# Reading a minibinder's interface with a DarA domain

The starting design is an 85-residue minibinder that lays its second and third helices, and the loop between them, against a bacterial target, the Defence against restriction A (DarA) C-terminal domain-containing protein.

Target sequence: MLKFAIKNAYYGGKTIGYLYYDEHREEYEIEVPKTVKSYEAPPIISDFIKKSQYRVGKEWSYRWVSQRVTPPERQNIGQILKANQMTEYDAFQFLVKNEGRSCQDECYIEKVEG

Starting binder: QNLIEIVLVKELKKTKILLKSYIDKHDFKDQKQKKQLEVVYSFIDKKIQRVKDLFSNYGDEPITIKEAGGILYNLIVEIQSIINQ

Predicted structure:
């Protein structure tokens, strides 16, 4: 189980959630500290907070990850894989390589050691 | 092939100018709201550069027109969310 802090640069790099990745199942989960306000969180996570839900299950966590990485259906995916020295598509590798960054918001991920 | 890039960058620059004008001219009753808008403003140039880098690094079609519209839309929604809170 790998753990990442989800941080928001709009708020000085405040940790607004934790992304968990199960390497064996290739599944994600997001947990959100109850002190985080919905306006501090990116889309999807903010919607869960508005519903007073502070755990994002595997389906919506996968969607949050998917929106931040190149989709496998992109017509130039072969060129993108080659440019990133990848032999096959792996969303988690893309996520780590770009630090979870997206043009859609100012959030990023940082590995939590220990 | 970068008409998507040209239009998106131009619209982000327009949004930057309009947001700055709003921040400078609006009488804020809540200084937290003003500071939040100033933070969003301070990130627009970085967003523009990330868009340019995306088109530079990933070839002909790194994002679709719909995805490009989403970038602009989400910025406007974030600004409006701060104004309305």
């Amino acid at each position: 189980m790998l753990k990442f802090a989800i941080k928001n640069a709009y708020y000085g790099g405040k940790t607004i959630g934790y992304l968990y990745y199960d390497e064996h199942r290739e599944e994600y989960e997001i947990e959100v500290p109850k002190t985080v306000k919905s306006y501090e969180a990116p889309p999807i996570i903010s919607d869960f907070i508005k519903k007073s839900q502070y755990r994002v299950g595997k389906e919506w966590s996968y969607r949050w990850v998917s929106q931040r990485v190149t989709p496998p259906e992109r017509q130039n995916i072969g060129q993108i894989l080659k440019a990133n020295q990848m032999t096959e598509y792996d969303a988690f590798q893309f996520l780590v390589k770009n630090e979870g960054r997206s043009c859609q918001d100012e959030c990023y991920i940082e590995k939590v050691e220990g | 092939q970068n008409l998507i890039e040209i239009v998106l960058v131009k619209e982000l620059k327009k949004t930057k100018i309009l947001l700055k004008s709003y921040i400078d001219k609006h009488d804020f009753k809540d200084q937290k709201q003003k500071k939040q808008l100033e933070v969003v403003y301070s990130f627009i140039d970085k967003k523009i550069q990330r868009v340019k880098d995306l088109f530079s690094n990933y070839g002909d079609e790194p994002i679709t027109i719909k995805e490009a519209g989403g970038i602009l839309y989400n910025l406007i929604v974030e600004i409006q969310s701060i104004i309305n809170q």

On the binder's helix 2, Val39, Val40 and Phe43 gather around target Tyr10, while Lys47 and Arg50 form salt bridges with target Glu106. On helix 3, Glu67 pairs with target Arg74, and Ile71 rests against target Cys103 and Gln104. All structures and binding effects here are computed, and only experiments could confirm them.

## Along helix 3

The I63M swap replaces binder Ile63, which only grazes target Arg74. Is it predicted to hurt binding?

No, it is essentially neutral, and the starting design remains the incumbent, the best so far. Methionine grazes Arg74 just as lightly, so one hydrophobic side chain seems to stand in for another.

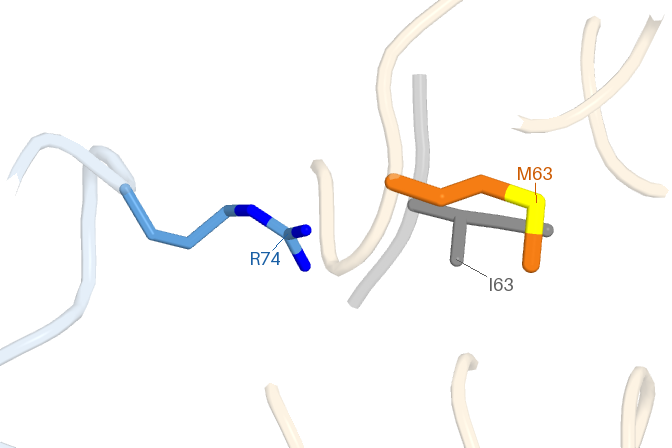
I63M beside target Arg74, with the old side chain gray, the new one orange and the target blue. Here and below, any dashes link polar atoms that lie close in one sampled model; the discussion ignores those that don't recur across predictions.

Binder Ile71 sits against target Cys103 and Gln104. Might the I71Q mutant be expected to bind more poorly?

Yes, poorer binding is expected. The mutant has no reliably modelled placement, so we can only infer that a polar amide suits this spot less well than a branched hydrocarbon.

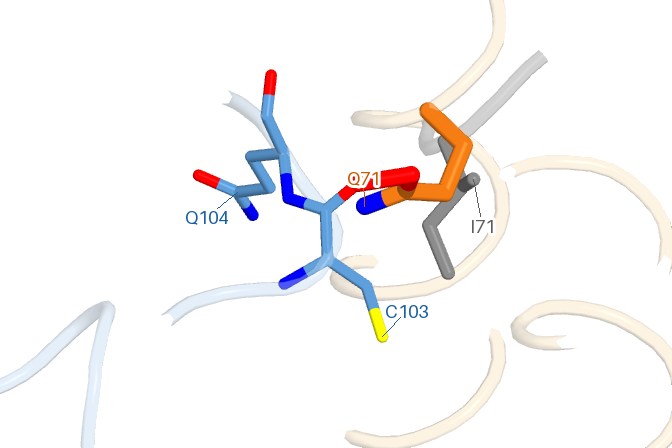
I71Q with target Cys103 and Gln104.

Binder Glu78 leans on target Tyr10. Would E78Q change the predicted binding?

Yes, it strengthens it, and this mutant becomes the incumbent. Gln78 keeps the Tyr10 contact and adds hydrogen bonds to target Tyr11 and the backbone of target Tyr39. An amide can donate hydrogen bonds where a carboxylate only accepts them, which probably suits these partners.

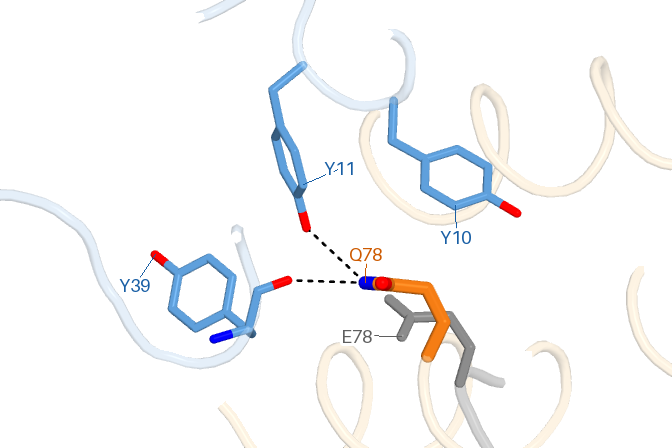
E78Q among target Tyr10, Tyr11 and Tyr39.

I63S puts a small, polar serine where binder Ile63 brushes target Arg74. Should this mutant bind better or worse than the incumbent?

Far better, by prediction, and the swap is carried forward. Ser63 hydrogen-bonds to Arg74, and contacts shift elsewhere. Binder Lys47 trades the backbone of target Cys103 for a hydrogen bond to target Tyr10, while binder Arg50 settles against Cys103 and bonds to its backbone. Backbone hydrogen bonds from binder Pro62 to target Arg74 and from binder Glu67 to target Gln104 disappear. The gain may reflect this resettling as well as the new hydroxyl.

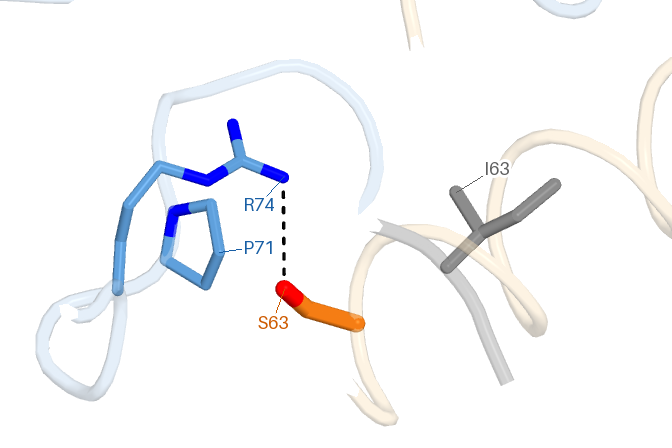
I63S with target Pro71 and Arg74, the old binder laid onto the new pose.

## The connecting loop and helix 2

In the binder's loop, Glu61 lies against target Gln75 and hydrogen-bonds to its backbone. Does E61D harm the computed binding?

Yes, severely. Asp61 still touches Gln75 and gains a salt bridge with target Arg74, but the backbone bond is lost, as is the contact of binder Ile71 with target Gln104. The charge is unchanged, so glutamate's longer reach is probably what matters.

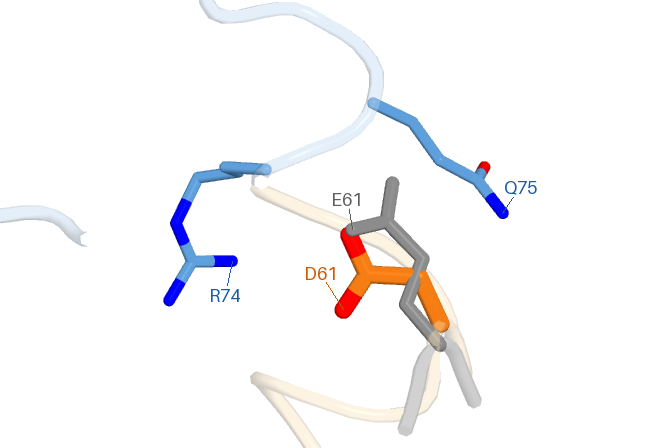
E61D beside target Arg74 and Gln75.

In the incumbent, binder Tyr58 lies against target Arg74. Might Y58V be expected to weaken binding?

Yes, much weaker binding is expected, and no dependable bound arrangement emerges. An aromatic ring offers arginine a broad surface that a short valine presumably cannot supply.

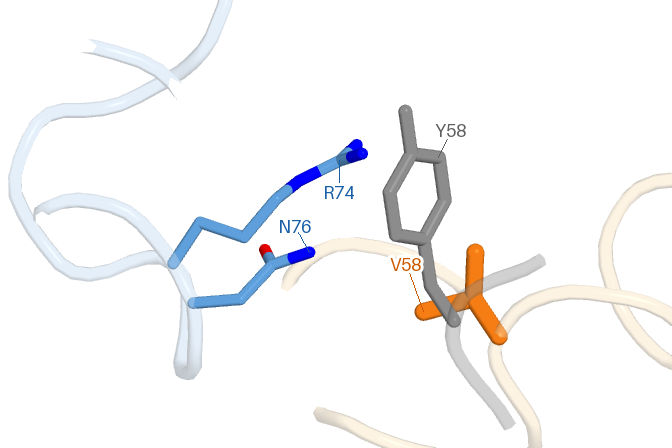
Y58V near target Arg74 and Asn76.

Binder Gln36 touches target Tyr11. Would the Q36I mutant bind any differently from the incumbent?

No, predicted binding is essentially the same, and the swap is not kept. Ile36 also touches Tyr11, suggesting that either side chain can supply this contact. Small changes elsewhere may cancel: binder Gln78 loses its hydrogen bond to Tyr11, for example, while binder Thr64 gains one to target Arg74.

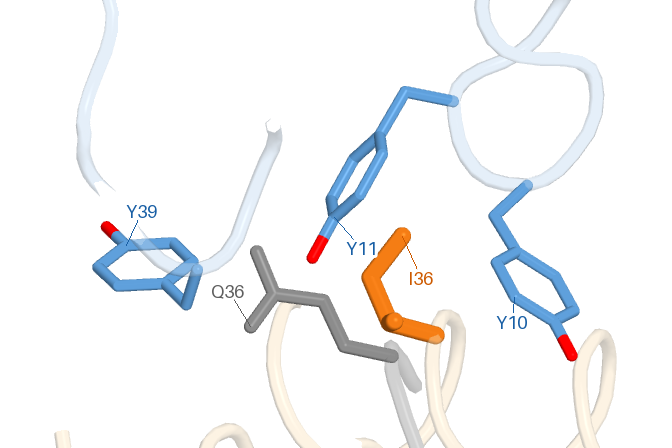
Q36I with target Tyr10, Tyr11 and Tyr39.

The ring of binder Phe43 presses against target Tyr10 and Glu106. Is the F43D mutant predicted to bind better or worse?

Far worse, and it cannot be placed on the target with any certainty. Aspartate removes the ring and brings a negative charge near Glu106, and either change could be costly.

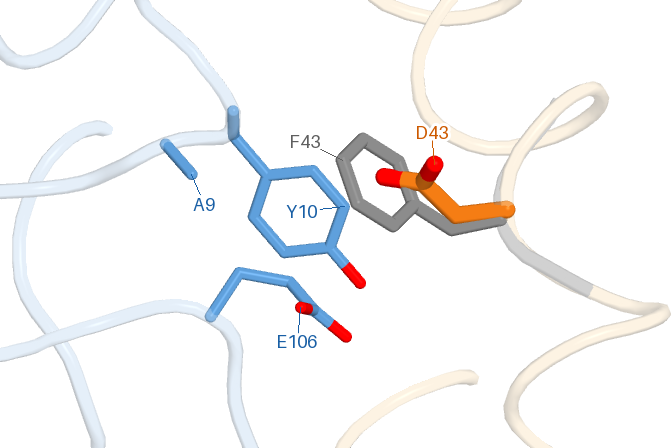
F43D with target Ala9, Tyr10 and Glu106, the mutant laid onto the earlier design's pose.

## Charged side chains on both helices

E67W replaces binder Glu67, the salt-bridge partner of target Arg74. Does it hurt the modelled binding?

Yes, predicted binding suffers. Trp67 spreads over target Val69, Thr70, Pro71 and Cys103, and its backbone hydrogen-bonds to target Gln104. However, the salt bridge is gone, along with binder Glu61's bond to the backbone of target Gln75. The added surface apparently fails to repay those polar interactions.

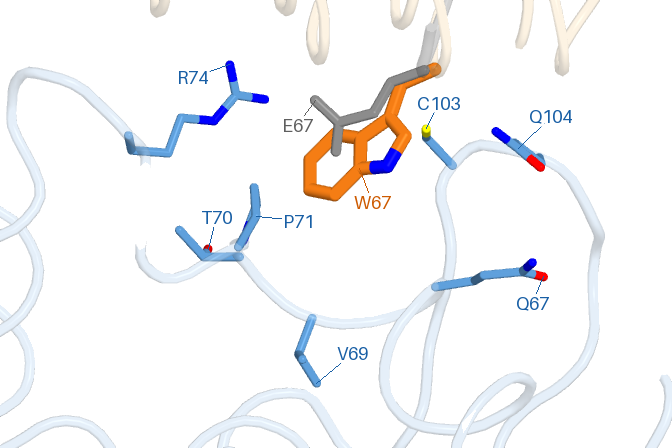
E67W amid target residues including Val69, Thr70, Pro71, Arg74, Cys103 and Gln104.

Binder Arg50 touches target Cys103, hydrogen-bonds to its backbone and pairs with target Glu106. Might the R50H mutant bind more poorly?

Yes, poorer binding is expected. His50 still touches Cys103 but makes neither polar interaction, and binder Lys46 picks up a salt bridge to Glu106. The lost bonds are a possible cause, though a single swap cannot establish that.

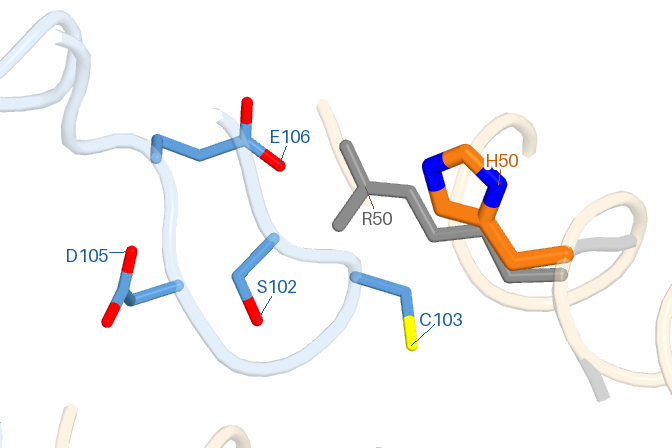
R50H with target Ser102, Cys103, Asp105 and Glu106.

Binder Lys32 makes only glancing contact with target Tyr39. Would K32F make any difference to binding?

Yes, the mutant is predicted to bind more weakly. Phe32 finds no lasting partner, and target Tyr11 now hydrogen-bonds to binder Gln36 instead of binder Gln78. That exchange may contribute, but the contacts at position 32 explain little.

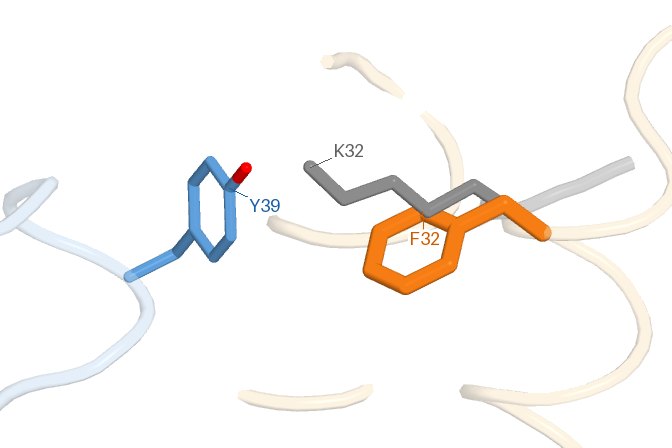
K32F near target Tyr39.

E67H puts histidine in place of binder Glu67, which pairs with target Arg74. Should binding improve or drop?

It drops sharply in the prediction, leaving no trustworthy model of the complex. Histidine, like tryptophan, lacks the negative charge, and the two results together suggest that Arg74 needs an acidic partner here.

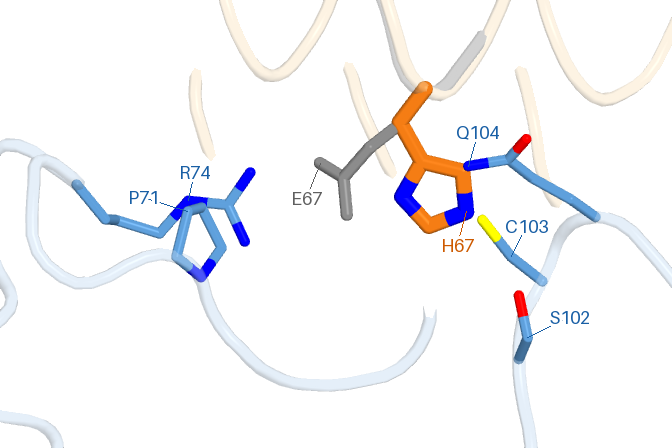
E67H with target Pro71, Arg74 and Ser102 through Gln104, the mutant laid onto the earlier design's pose.

R50K keeps the positive charge of binder Arg50, which engages target Cys103 and Glu106. Is this swap predicted to hurt binding?

Yes, badly. Lys50 touches Cys103 without the backbone hydrogen bond or the salt bridge, and binder Lys46 again pairs with Glu106. Positive charge alone evidently does not reproduce what arginine does, though the contacts leave unclear why the loss is larger than with histidine.

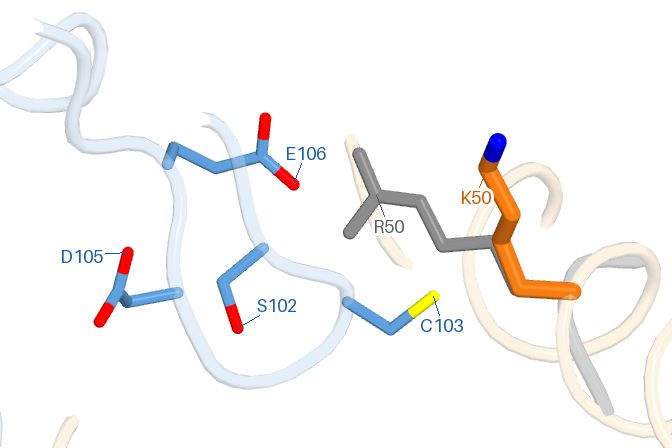
R50K with target Ser102, Cys103, Asp105 and Glu106.

R50D reverses the charge of that same arginine, beside target Cys103 and Glu106. Might this mutant be expected to bind more poorly?

No, predicted binding is similar, and the incumbent stays. Asp50 keeps only the Cys103 contact, and binder Lys46 pairs with Glu106, much as in the histidine and lysine mutants. The contacts do not explain why aspartate is tolerated, and arginine's bonds cannot be called indispensable.

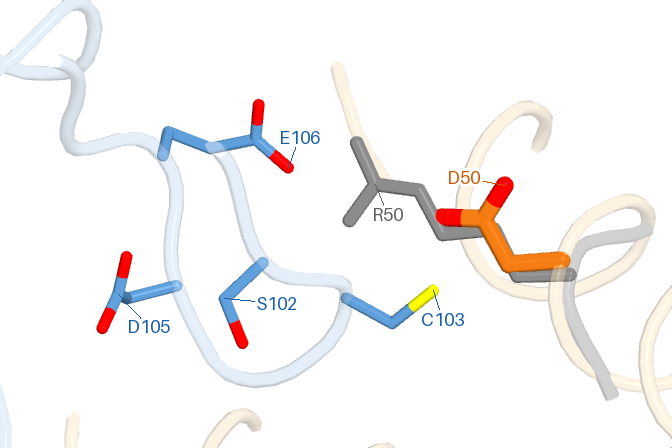
R50D with target Ser102, Cys103, Asp105 and Glu106.

## Uncharged side chains on both helices

Binder Val77 has no persistent contact with the target. Would V77Y leave binding any different?

Yes, it is predicted to be stronger, and this mutant becomes the incumbent. Tyr77 lies against target Pro43 and Ser46 and hydrogen-bonds to target Ser46 and Asp47. Binder Tyr73 and Asn74 also meet Pro43, and binder Leu54 meets target Cys103, although Asn74 loses its hydrogen bond to target Gln104. Tyrosine seems to span a gap that valine cannot, bringing both a ring and a hydroxyl to a partly polar patch.

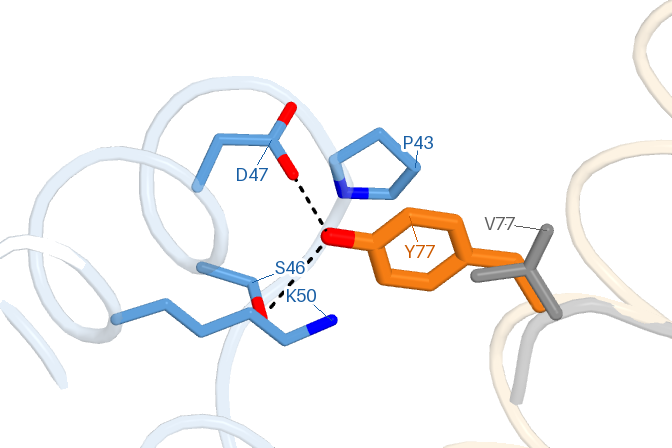
V77Y with target Pro43, Ser46, Asp47 and Lys50.

F43L substitutes another hydrophobic residue for binder Phe43, which rests on target Tyr10 and Glu106. Is binding expected to be better or worse?

Far worse, by prediction. Leu43 scarcely reaches Tyr10, and binder Lys47 loses its hydrogen bond to that tyrosine. Since leucine and aspartate both fare badly, the position probably needs the size and flat face of the ring.

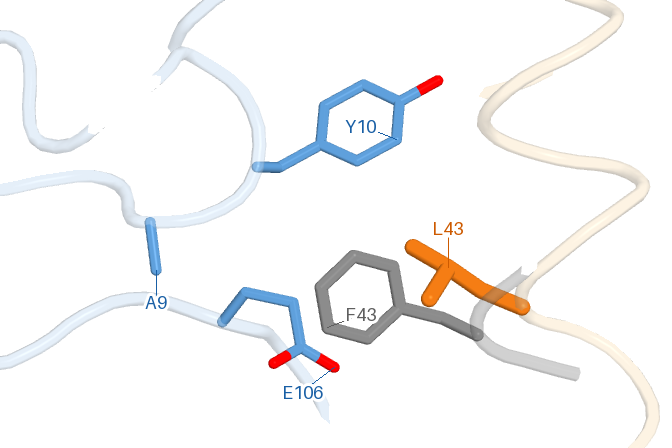
F43L with target Ala9, Tyr10 and Glu106.

In the incumbent, binder Ser63 now nestles against target Pro71. Does S63I, which restores the starting residue, hurt binding?

Yes, predicted binding suffers, so serine stays. Ile63 again skims target Arg74, binder Lys47 returns from target Tyr10 to the backbone of target Cys103, and binder Arg50 lets go of Cys103. Serine is favored even without its earlier hydrogen bond to Arg74, and methionine is no improvement on isoleucine, so small size may be what lets the binder settle.

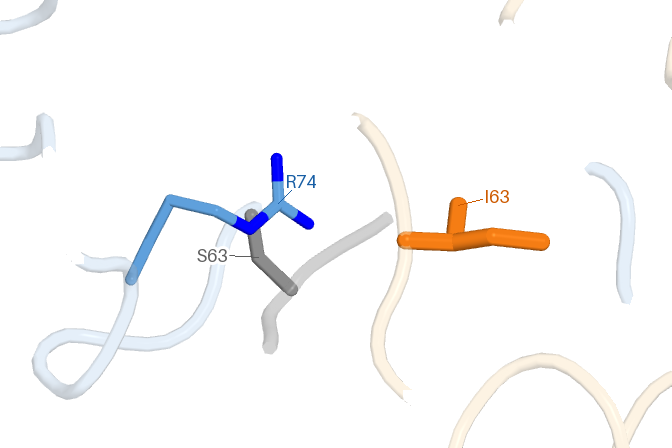
S63I beside target Arg74, the old binder laid onto the new pose.

## The interface as a whole

The best design overall is I63S/V77Y/E78Q. Its interface is modelled with confidence, and it is predicted to bind far better than the starting design.

Final binder: QNLIEIVLVKELKKTKILLKSYIDKHDFKDQKQKKQLEVVYSFIDKKIQRVKDLFSNYGDEPSTIKEAGGILYNLIYQIQSIINQ

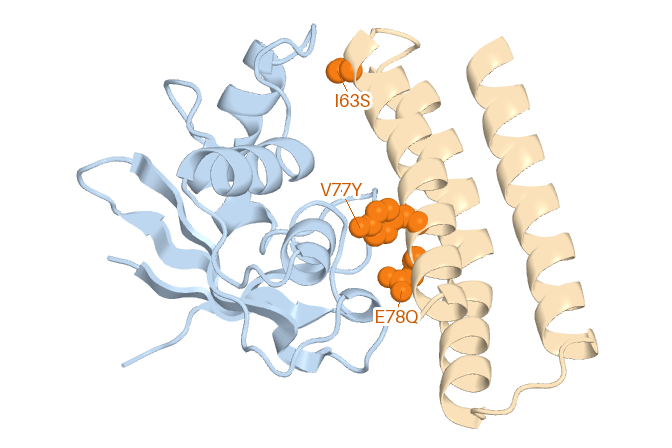
The final complex, with the target pale blue, the binder pale orange and the side chains changed by I63S/V77Y/E78Q as orange spheres.

Around target Tyr10, Tyr11 and Tyr39, the predictions favor a phenylalanine ring at binder position 43 and a hydrogen-bonding amide at 78. Around target Pro71, Arg74 and Gln75, they favor an aromatic residue at 58, glutamate's reach at 61, a small serine at 63 and a negative charge at 67. Hydrophobic Ile71 suits target Cys103 and Gln104, and tyrosine at 77 extends the interface to target Pro43, Ser46 and Asp47. Arginine is a sound choice at 50, although aspartate does about as well, and position 36 accepts glutamine or isoleucine.

The predictions disfavor shrinking the side chains at binder positions 43, 58 and 61, removing the charge at 67, and placing glutamine at 71, a bulky residue at 63, or histidine or lysine at 50. Added rings do not help at 32 or 67, and even swaps that look conservative, such as E61D, R50K and F43L, carry large predicted costs.